# Antibody Fv substitutions against a Leptospiraceae thioesterase

Target, a thioesterase from a Leptospiraceae bacterium: MIYYPVEVRFQDLDAFGHVNNAIFLTYCEQARVRYYDSLFPLKSALDFPFLLVHAELDYKKPVTILDQVEVGIGVGRIGGASWDFHYEVRNQKDGFIHCSARTVQAYWDHEKQSTAPIRADLRSALEKGIFKGK

Starting Fv, numbered sequentially along each chain: VH: QVQLVQSGAEVKKPGSSVKVSCKASGGTSNDDFSSWVRQAPGQGLEWMGRIGTDSGNTNYAQKFQGRVTITADKSTSTAYMELSSLRSEDTAVYYCARDRITYLSGYLFFFMDVWGQGTAVTVSS VL: DIQMTQSPSSLSASVGDRVTITCRASQSILNYLSWYQQKPGKAPKLLIYAASRLQSGVPSRFSGSGSGTDFTLTITSLQPEDFATYYCQQTLEIPLTFGQGTKVEIK

Predicted complex (target, then binder):
Amino acid sequence: MIYYPVEVRFQDLDAFGHVNNAIFLTYCEQARVRYYDSLFPLKSALDFPFLLVHAELDYKKPVTILDQVEVGIGVGRIGGASWDFHYEVRNQKDGFIHCSARTVQAYWDHEKQSTAPIRADLRSALEKGIFKGK
Amino acid sequence: QVQLVQSGAEVKKPGSSVKVSCKASGGTSNDDFSSWVRQAPGQGLEWMGRIGTDSGNTNYAQKFQGRVTITADKSTSTAYMELSSLRSEDTAVYYCARDRITYLSGYLFFFMDVWGQGTAVTVSS
Amino acid sequence: DIQMTQSPSSLSASVGDRVTITCRASQSILNYLSWYQQKPGKAPKLLIYAASRLQSGVPSRFSGSGSGTDFTLTITSLQPEDFATYYCQQTLEIPLTFGQGTKVEIK
């Protein structure tokens, strides 16, 4: 997996001082953009071809403002027009997993406004990024 | 709260270079990009370029291509903008900004939510 | 490059007035537009992103509307602290161009 630091903000917290469960999807979303930009630098907002179609999260331990966390992202199954990402939101100090997640992305052609087969260069990059754990 | 603190004002001669620093403090900077914008005296805002804070990938406005270099040092949370071959028309205030990314209804949006205080650069003989 | 044209270049208004500033893109930018406020000697401050989304901490008297090529920033019941210069910016594609600015002055 590739790990990206996460900024925990006051606005991320619920009344108990814990990161709201829905905000973990935002951390995964940020990781997807960072992953894509590292491979294919974005020049336009429409260059980002990921359409999220499914998400699953397992919440293991709350995150607070005092935690230093990072999100790991790795590639799972790759289909013709869609693929899986797997995520771990982990504590930077001890590696404890606060949240694990899986998303399914479809390749989106912004010009055609439709799904399409995964672009060949993206498919090659995804195949190199396959996460073998779990 | 994240704050961006820039290096101090500079006076430069034509043909020289300037390097402006922009240090993030008061939190972890997990922004996707660091952008640079300048403003000549009495004029509007002009976007110069940006750097992806993790990737190191840069994008420059064509006007500055070949003269501007934007870099980042993750270990110090500091971005730098260097402008070479300075001319009198490069006299301006130079800003750094945190360029953030969000999704709204599945669409990717960029916005500059935190700005540095600005660095005045004067180019004169 | 996408050109952004603001109108008017300047305006005079009184406290309590409704102020409208327009921004036009040279091609469709969907809703990829931000609005900034800048006071003399200060850095710009983000007001609105995605054409109509109010940034956290910005007073609700500010609102944005439009899509495609034509966009509007509205200030309802202008306050003394709102006398400033306002900039639009397209955020669809690099270079992330700004409009030339609109100065809002006390009447």

All structures and effects on binding described here were computed, and none was measured.

## Candidate 1

VH T28->N, VH R100->Y and VL I94->Q together were predicted to tighten binding. In CDR-H3, VH R100 had sat near the target's R9, another positive charge. Tyrosine instead lay against R9 and hydrogen-bonded to it and to target Q30. VH N28 reached the backbone of target V6 and V69, while VL Q94 kept isoleucine's contacts with target K43. Relief of repulsion plausibly helped, although no substitution was isolated. This candidate became the reference.

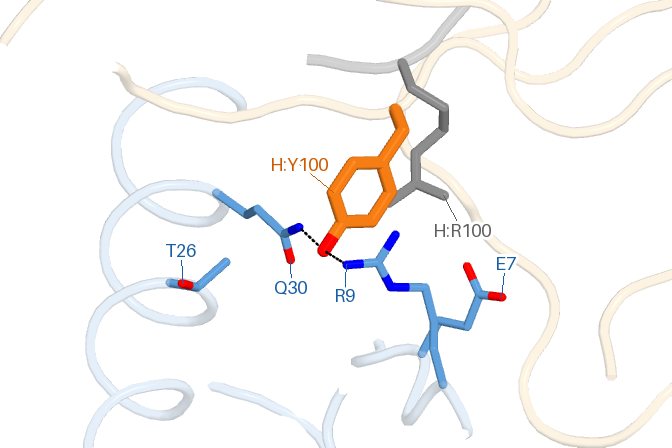
VH R100->Y near target R9 and Q30, with the old side chain gray, the new one orange and target residues blue. In every panel, a dashed line is a polar contact in that particular model; the text counts only contacts that most of the models share.

## Candidate 2

VH N28->A, in CDR-H1, left predicted affinity about the same. Alanine gave up the hydrogen bonds to the backbone of target V6 and V69 and rested against target E7, suggesting that those bonds were dispensable. The reference kept asparagine.

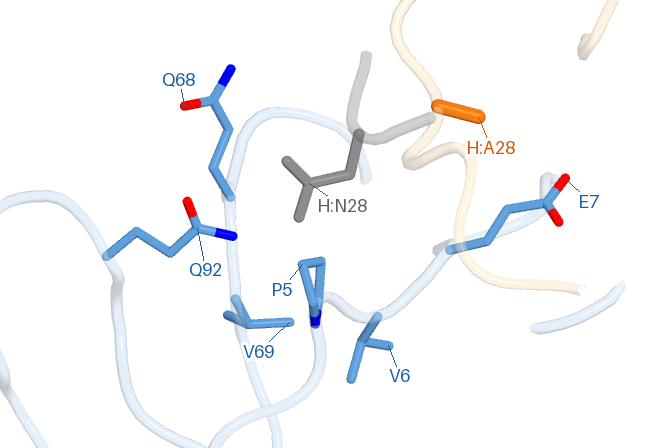
VH N28->A beside target V6, E7 and V69.

## Candidate 3

With VH G52->N, predicted affinity was much higher. The CDR-H2 glycine had only grazed target D37, whereas asparagine hydrogen-bonded to both D37 and S38 on a target helix. Nearby, VH S55 and VH N57 lost their bonds to D37, and N57 gained one to the S38 backbone. The amide probably filled an underused space with well-matched polar groups. This became the reference.

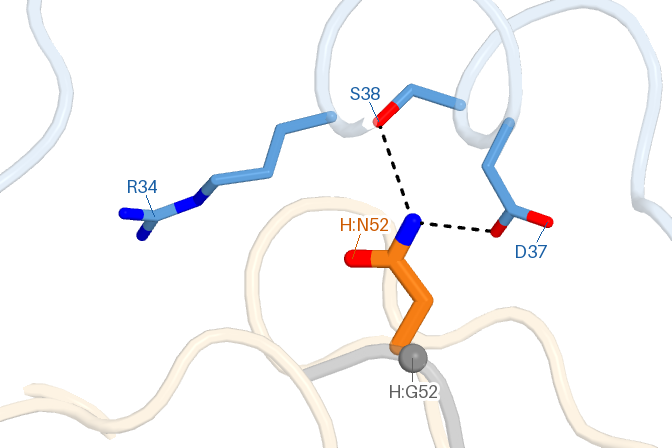
VH G52->N next to target R34, D37 and S38.

## Candidate 4

The combination of VH R50->N, VH N52->F and VH Y100->V was predicted to be severely damaging. The complex could not be modelled reliably, so the new contacts were unknown. Phenylalanine and valine could not have supplied the side-chain hydrogen bonds of VH N52 and VH Y100, which was one possible cause. The reference was retained.

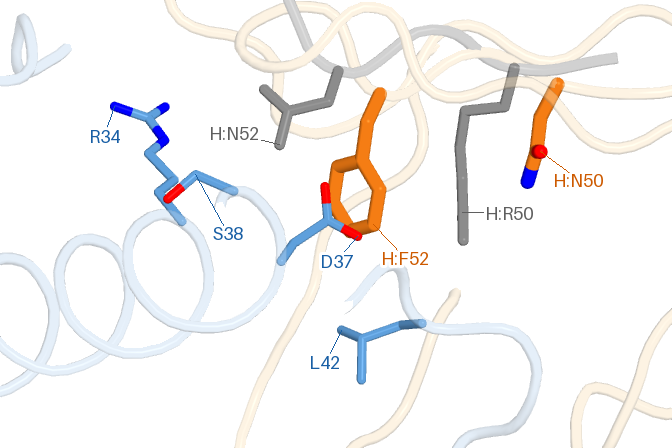
VH N52->F and VH R50->N with target R34, D37, S38 and L42.

## Candidate 5

VH Y103->F was predicted to be advantageous. Both CDR-H3 rings lay against target E29, V33 and F48, so the contacts alone did not explain the gain. The hydroxyl had made no hydrogen bond to the target, and removing it may have lowered the cost of burial beside nonpolar V33 and F48. Phenylalanine was carried forward.

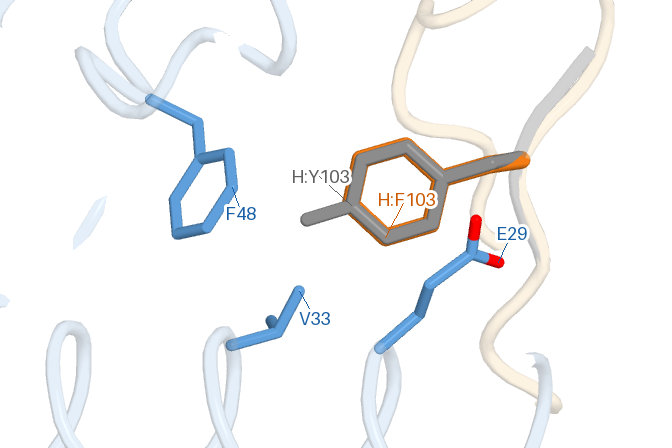
VH Y103->F among target E29, V33 and F48.

## Candidate 6

A candidate carrying VH N28->I, VH N59->K and VL Y32->M was predicted to bind far more weakly. VH I28 traded hydrogen bonds to the target backbone for contact with target Q68. VH K59 brought a positive charge to the edge of target K43, and VL M32 held target A45 but lost L46. Since alanine had been tolerated at VH 28, the missing bonds seemed an unlikely explanation by themselves. The reference stood.

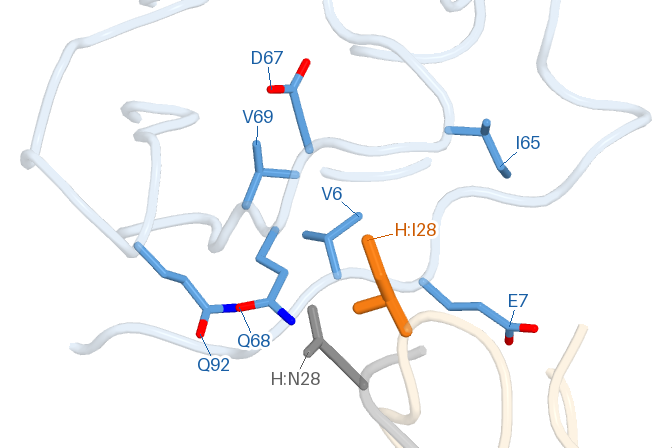
VH N28->I near target V6, Q68 and V69.

## Candidate 7

For VH D32->P, VH N59->F and VL L96->F, the predicted effect was positive. In CDR-H1, proline settled against target R34, which aspartate had by then scarcely reached. In CDR-H2, VH F59 lay against target K43, whose long aliphatic stem can suit an aromatic ring. VL 96 had no consistent target contact before or after. Closer packing may have accounted for the gain, and all three substitutions entered the reference.

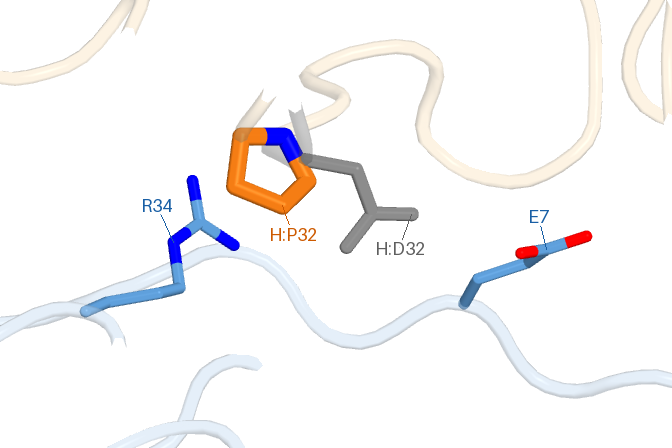
VH D32->P beside target E7 and R34.

## Candidate 8

VH F103->L was predicted to be tolerated, with no clear change in binding. Leucine still touched target E29 but no longer V33 or F48. A smaller hydrophobic side chain apparently sufficed, so those ring contacts did not seem essential. Phenylalanine stayed in the reference.

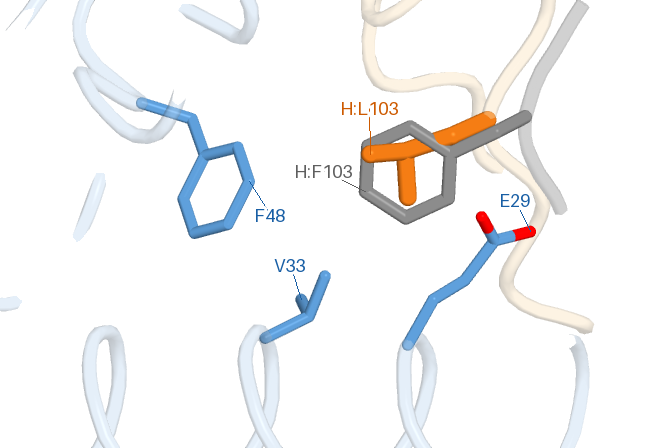
VH F103->L with target E29, V33 and F48.

## Candidate 9

Predicted binding hardly changed with VH N28->Y. Tyrosine leaned on target Q68 in place of asparagine's hydrogen bonds to target V6, V69 and Q92. Together with the alanine result, this pointed to a permissive position. The substitution was not kept.

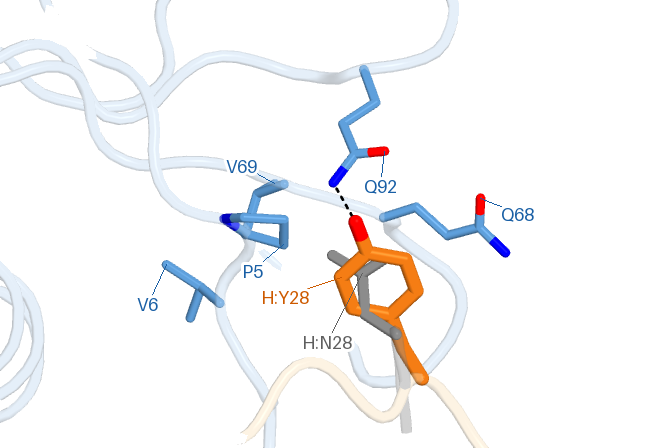
VH N28->Y near target V6, Q68, V69 and Q92.

## Candidate 10

VH N30->H, VH Y100->F and VH F103->S lowered predicted affinity. VH H30 preserved the contacts with target P5 and R34. VH F100 remained against target R9 but, lacking the hydroxyl, lost the hydrogen bonds to R9 and Q30. VH S103 bonded to target E29 and left V33 and F48. Either the lost hydroxyl or the small polar residue at VH 103 could have been costly. The reference was unchanged.

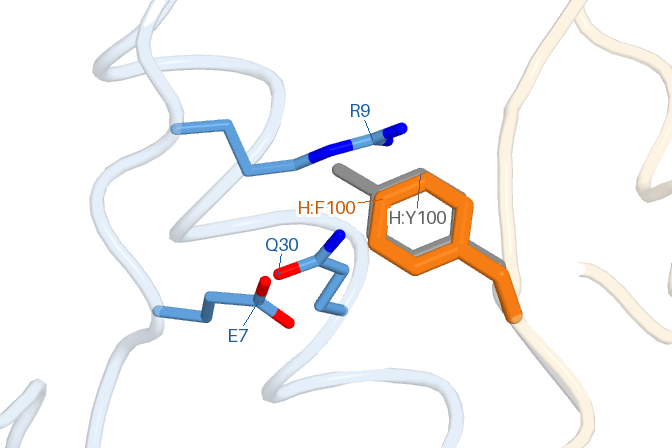
VH Y100->F beside target E7, R9 and Q30.

## Candidate 11

VH D54->E had an essentially neutral predicted effect. The longer CDR-H2 acid kept the salt bridge to target R34 and the contact with target Y4, so either length appeared to fit. VH N52 lost its bond to target S38 without evident penalty. The reference kept aspartate.

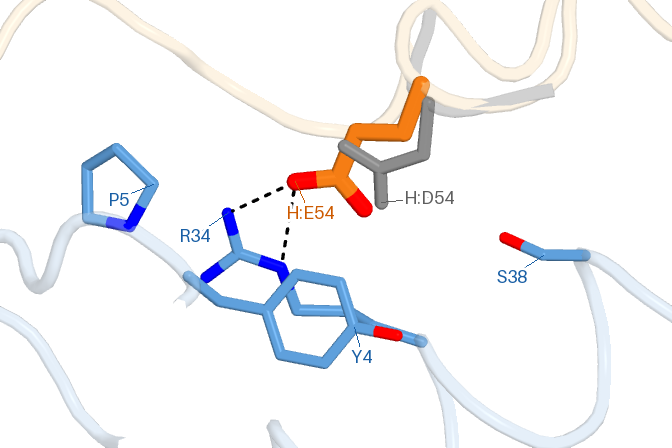
VH D54->E with target Y4 and R34.

## Candidate 12

Combining VH P32->W, VH N52->K and VH F103->H gave much lower predicted affinity. VH W32 spread across target R34 and D37, and VH K52 replaced asparagine's hydrogen bonds with a salt bridge to D37. VH H103 bonded to target E29 but lost V33 and F48. Two larger residues may have crowded D37, which also lost contact with VH F33, though the causes could not be separated. None was adopted.

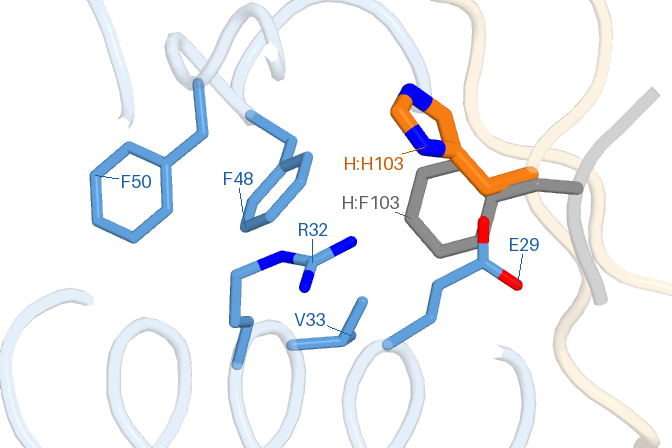
VH F103->H among target E29, V33 and F48.

## Candidate 13

VH N57->S was predicted to bind about as tightly as the reference. The shorter CDR-H2 side chain only brushed target P41, against which asparagine had rested. That loop contact probably contributed little, and the reference stayed as it was.

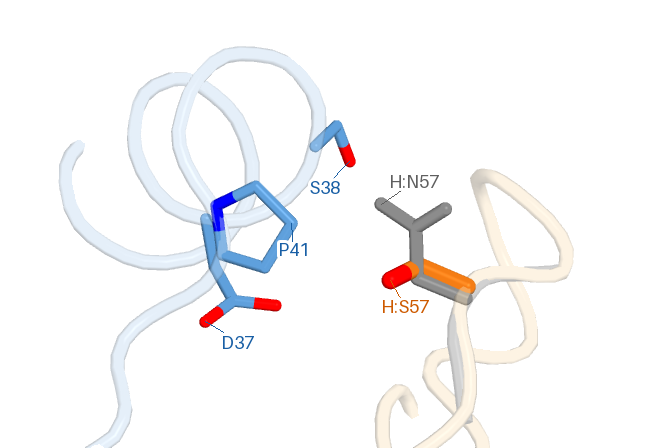
VH N57->S near target D37, S38 and P41.

## Candidate 14

The predicted effect of VH G27->F, VH D54->E and VH Y100->L was negative. VH F27 only skimmed target E7, and VH E54 kept its salt bridge to target R34. VH L100 lost tyrosine's hydrogen bonds and most of its contact with target R9. Because VH D54->E had been neutral alone, the other two substitutions were the likelier causes. The reference was retained.

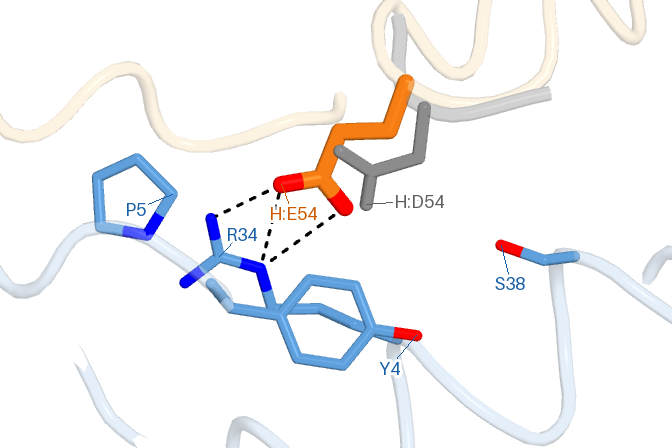
VH D54->E beside target Y4, P5 and R34.

## Candidate 15

VL L92->I, in CDR-L3, made no appreciable difference to predicted affinity. Isoleucine kept the contact with target L46 and the backbone-to-backbone hydrogen bond with target A45, and its backbone also bonded to target S44. Either aliphatic isomer seemed adequate, and leucine remained.

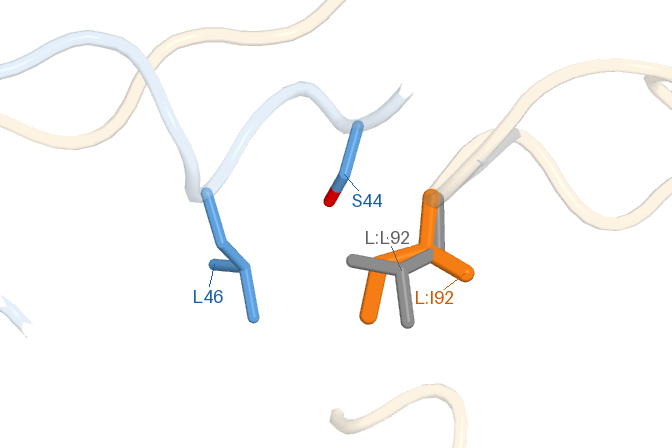
VL L92->I next to target S44 and L46.

## Candidate 16

With VH D31->V, VH S55->R and VL L92->Y, the Fv was predicted to bind more weakly. VH V31 removed a negative charge near target E7 but made no lasting contact. VH R55 added a hydrogen bond to the backbone of target S38. VL Y92 still met target L46, but its backbone bonded to target S44 in place of A45. These mixed changes did not clearly explain the decline, and the reference stood.

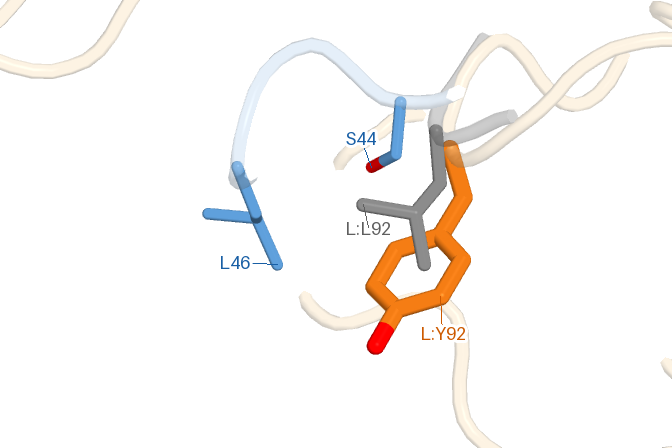
VL L92->Y with target S44 and L46.

## Candidate 17

VH F33->K, VH S55->F and VH F103->D were predicted to be highly damaging as a set. VH K33 lost phenylalanine's contact with target D37, while VH F55 lay against target S38 as serine had. VH D103 left target V33 and F48 and placed a negative charge beside target E29. Repulsion and lost packing were plausible contributors, although neither was isolated. The substitutions were not kept.

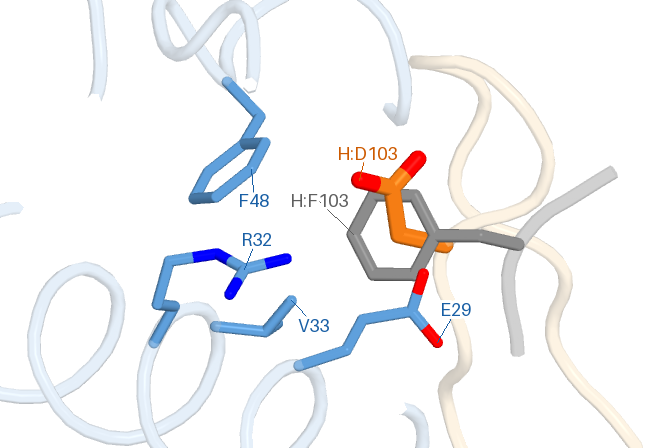
VH F103->D near target E29, V33 and F48.

## Final design

Candidate 7 was the best overall and was predicted to bind far more tightly than the starting Fv, with a confidently modelled interface. It carried VH T28->N, D32->P, G52->N, N59->F, R100->Y and Y103->F, plus VL I94->Q and L96->F.

Final Fv: VH: QVQLVQSGAEVKKPGSSVKVSCKASGGNSNDPFSSWVRQAPGQGLEWMGRINTDSGNTFYAQKFQGRVTITADKSTSTAYMELSSLRSEDTAVYYCARDYITFLSGYLFFFMDVWGQGTAVTVSS VL: DIQMTQSPSSLSASVGDRVTITCRASQSILNYLSWYQQKPGKAPKLLIYAASRLQSGVPSRFSGSGSGTDFTLTITSLQPEDFATYYCQQTLEQPFTFGQGTKVEIK

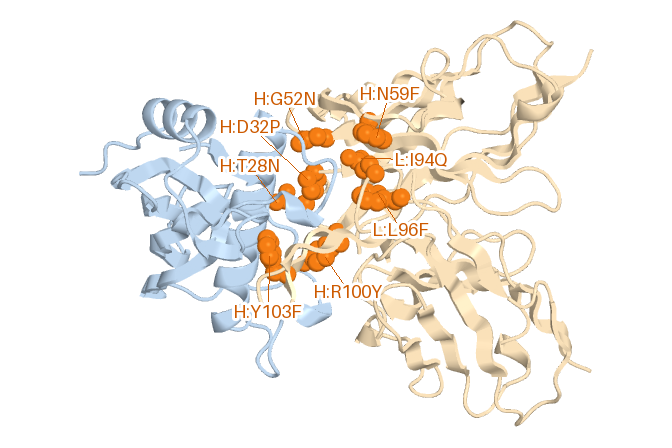
The final complex, with the target pale blue, the Fv pale orange and side chains that differed from the start as orange spheres.

## What the predictions favored

The clearest preferences lay along the target helix from E29 to S38. The predictions favored a compact hydrogen-bonding side chain, asparagine, at VH 52 opposite target D37 and S38. At VH 103, beside target E29, V33 and F48, they favored a hydrophobic one, either phenylalanine or leucine. Either acid served at VH 54, opposite target R34.

Tyrosine at VH 100, bonding to target R9 and Q30, also appeared favorable, as did VH P32 against target R34 and VH F59 against target K43, but that evidence came only from combined substitutions. VL held the target's K43 to L46 stretch through backbone bonds from positions 92 and 94 and through hydrophobic contacts, with leucine or isoleucine suiting VL 92. VH 28 and VH 57 offered some latitude.

Combinations that put bulky residues at VH 52, small or polar ones at VH 103, or nonpolar replacements at VH 100 all had lower predicted affinity. Those choices, along with like charges facing target R9, E29 or K43, looked best avoided. A new hydrogen bond or salt bridge did not by itself ensure tighter predicted binding.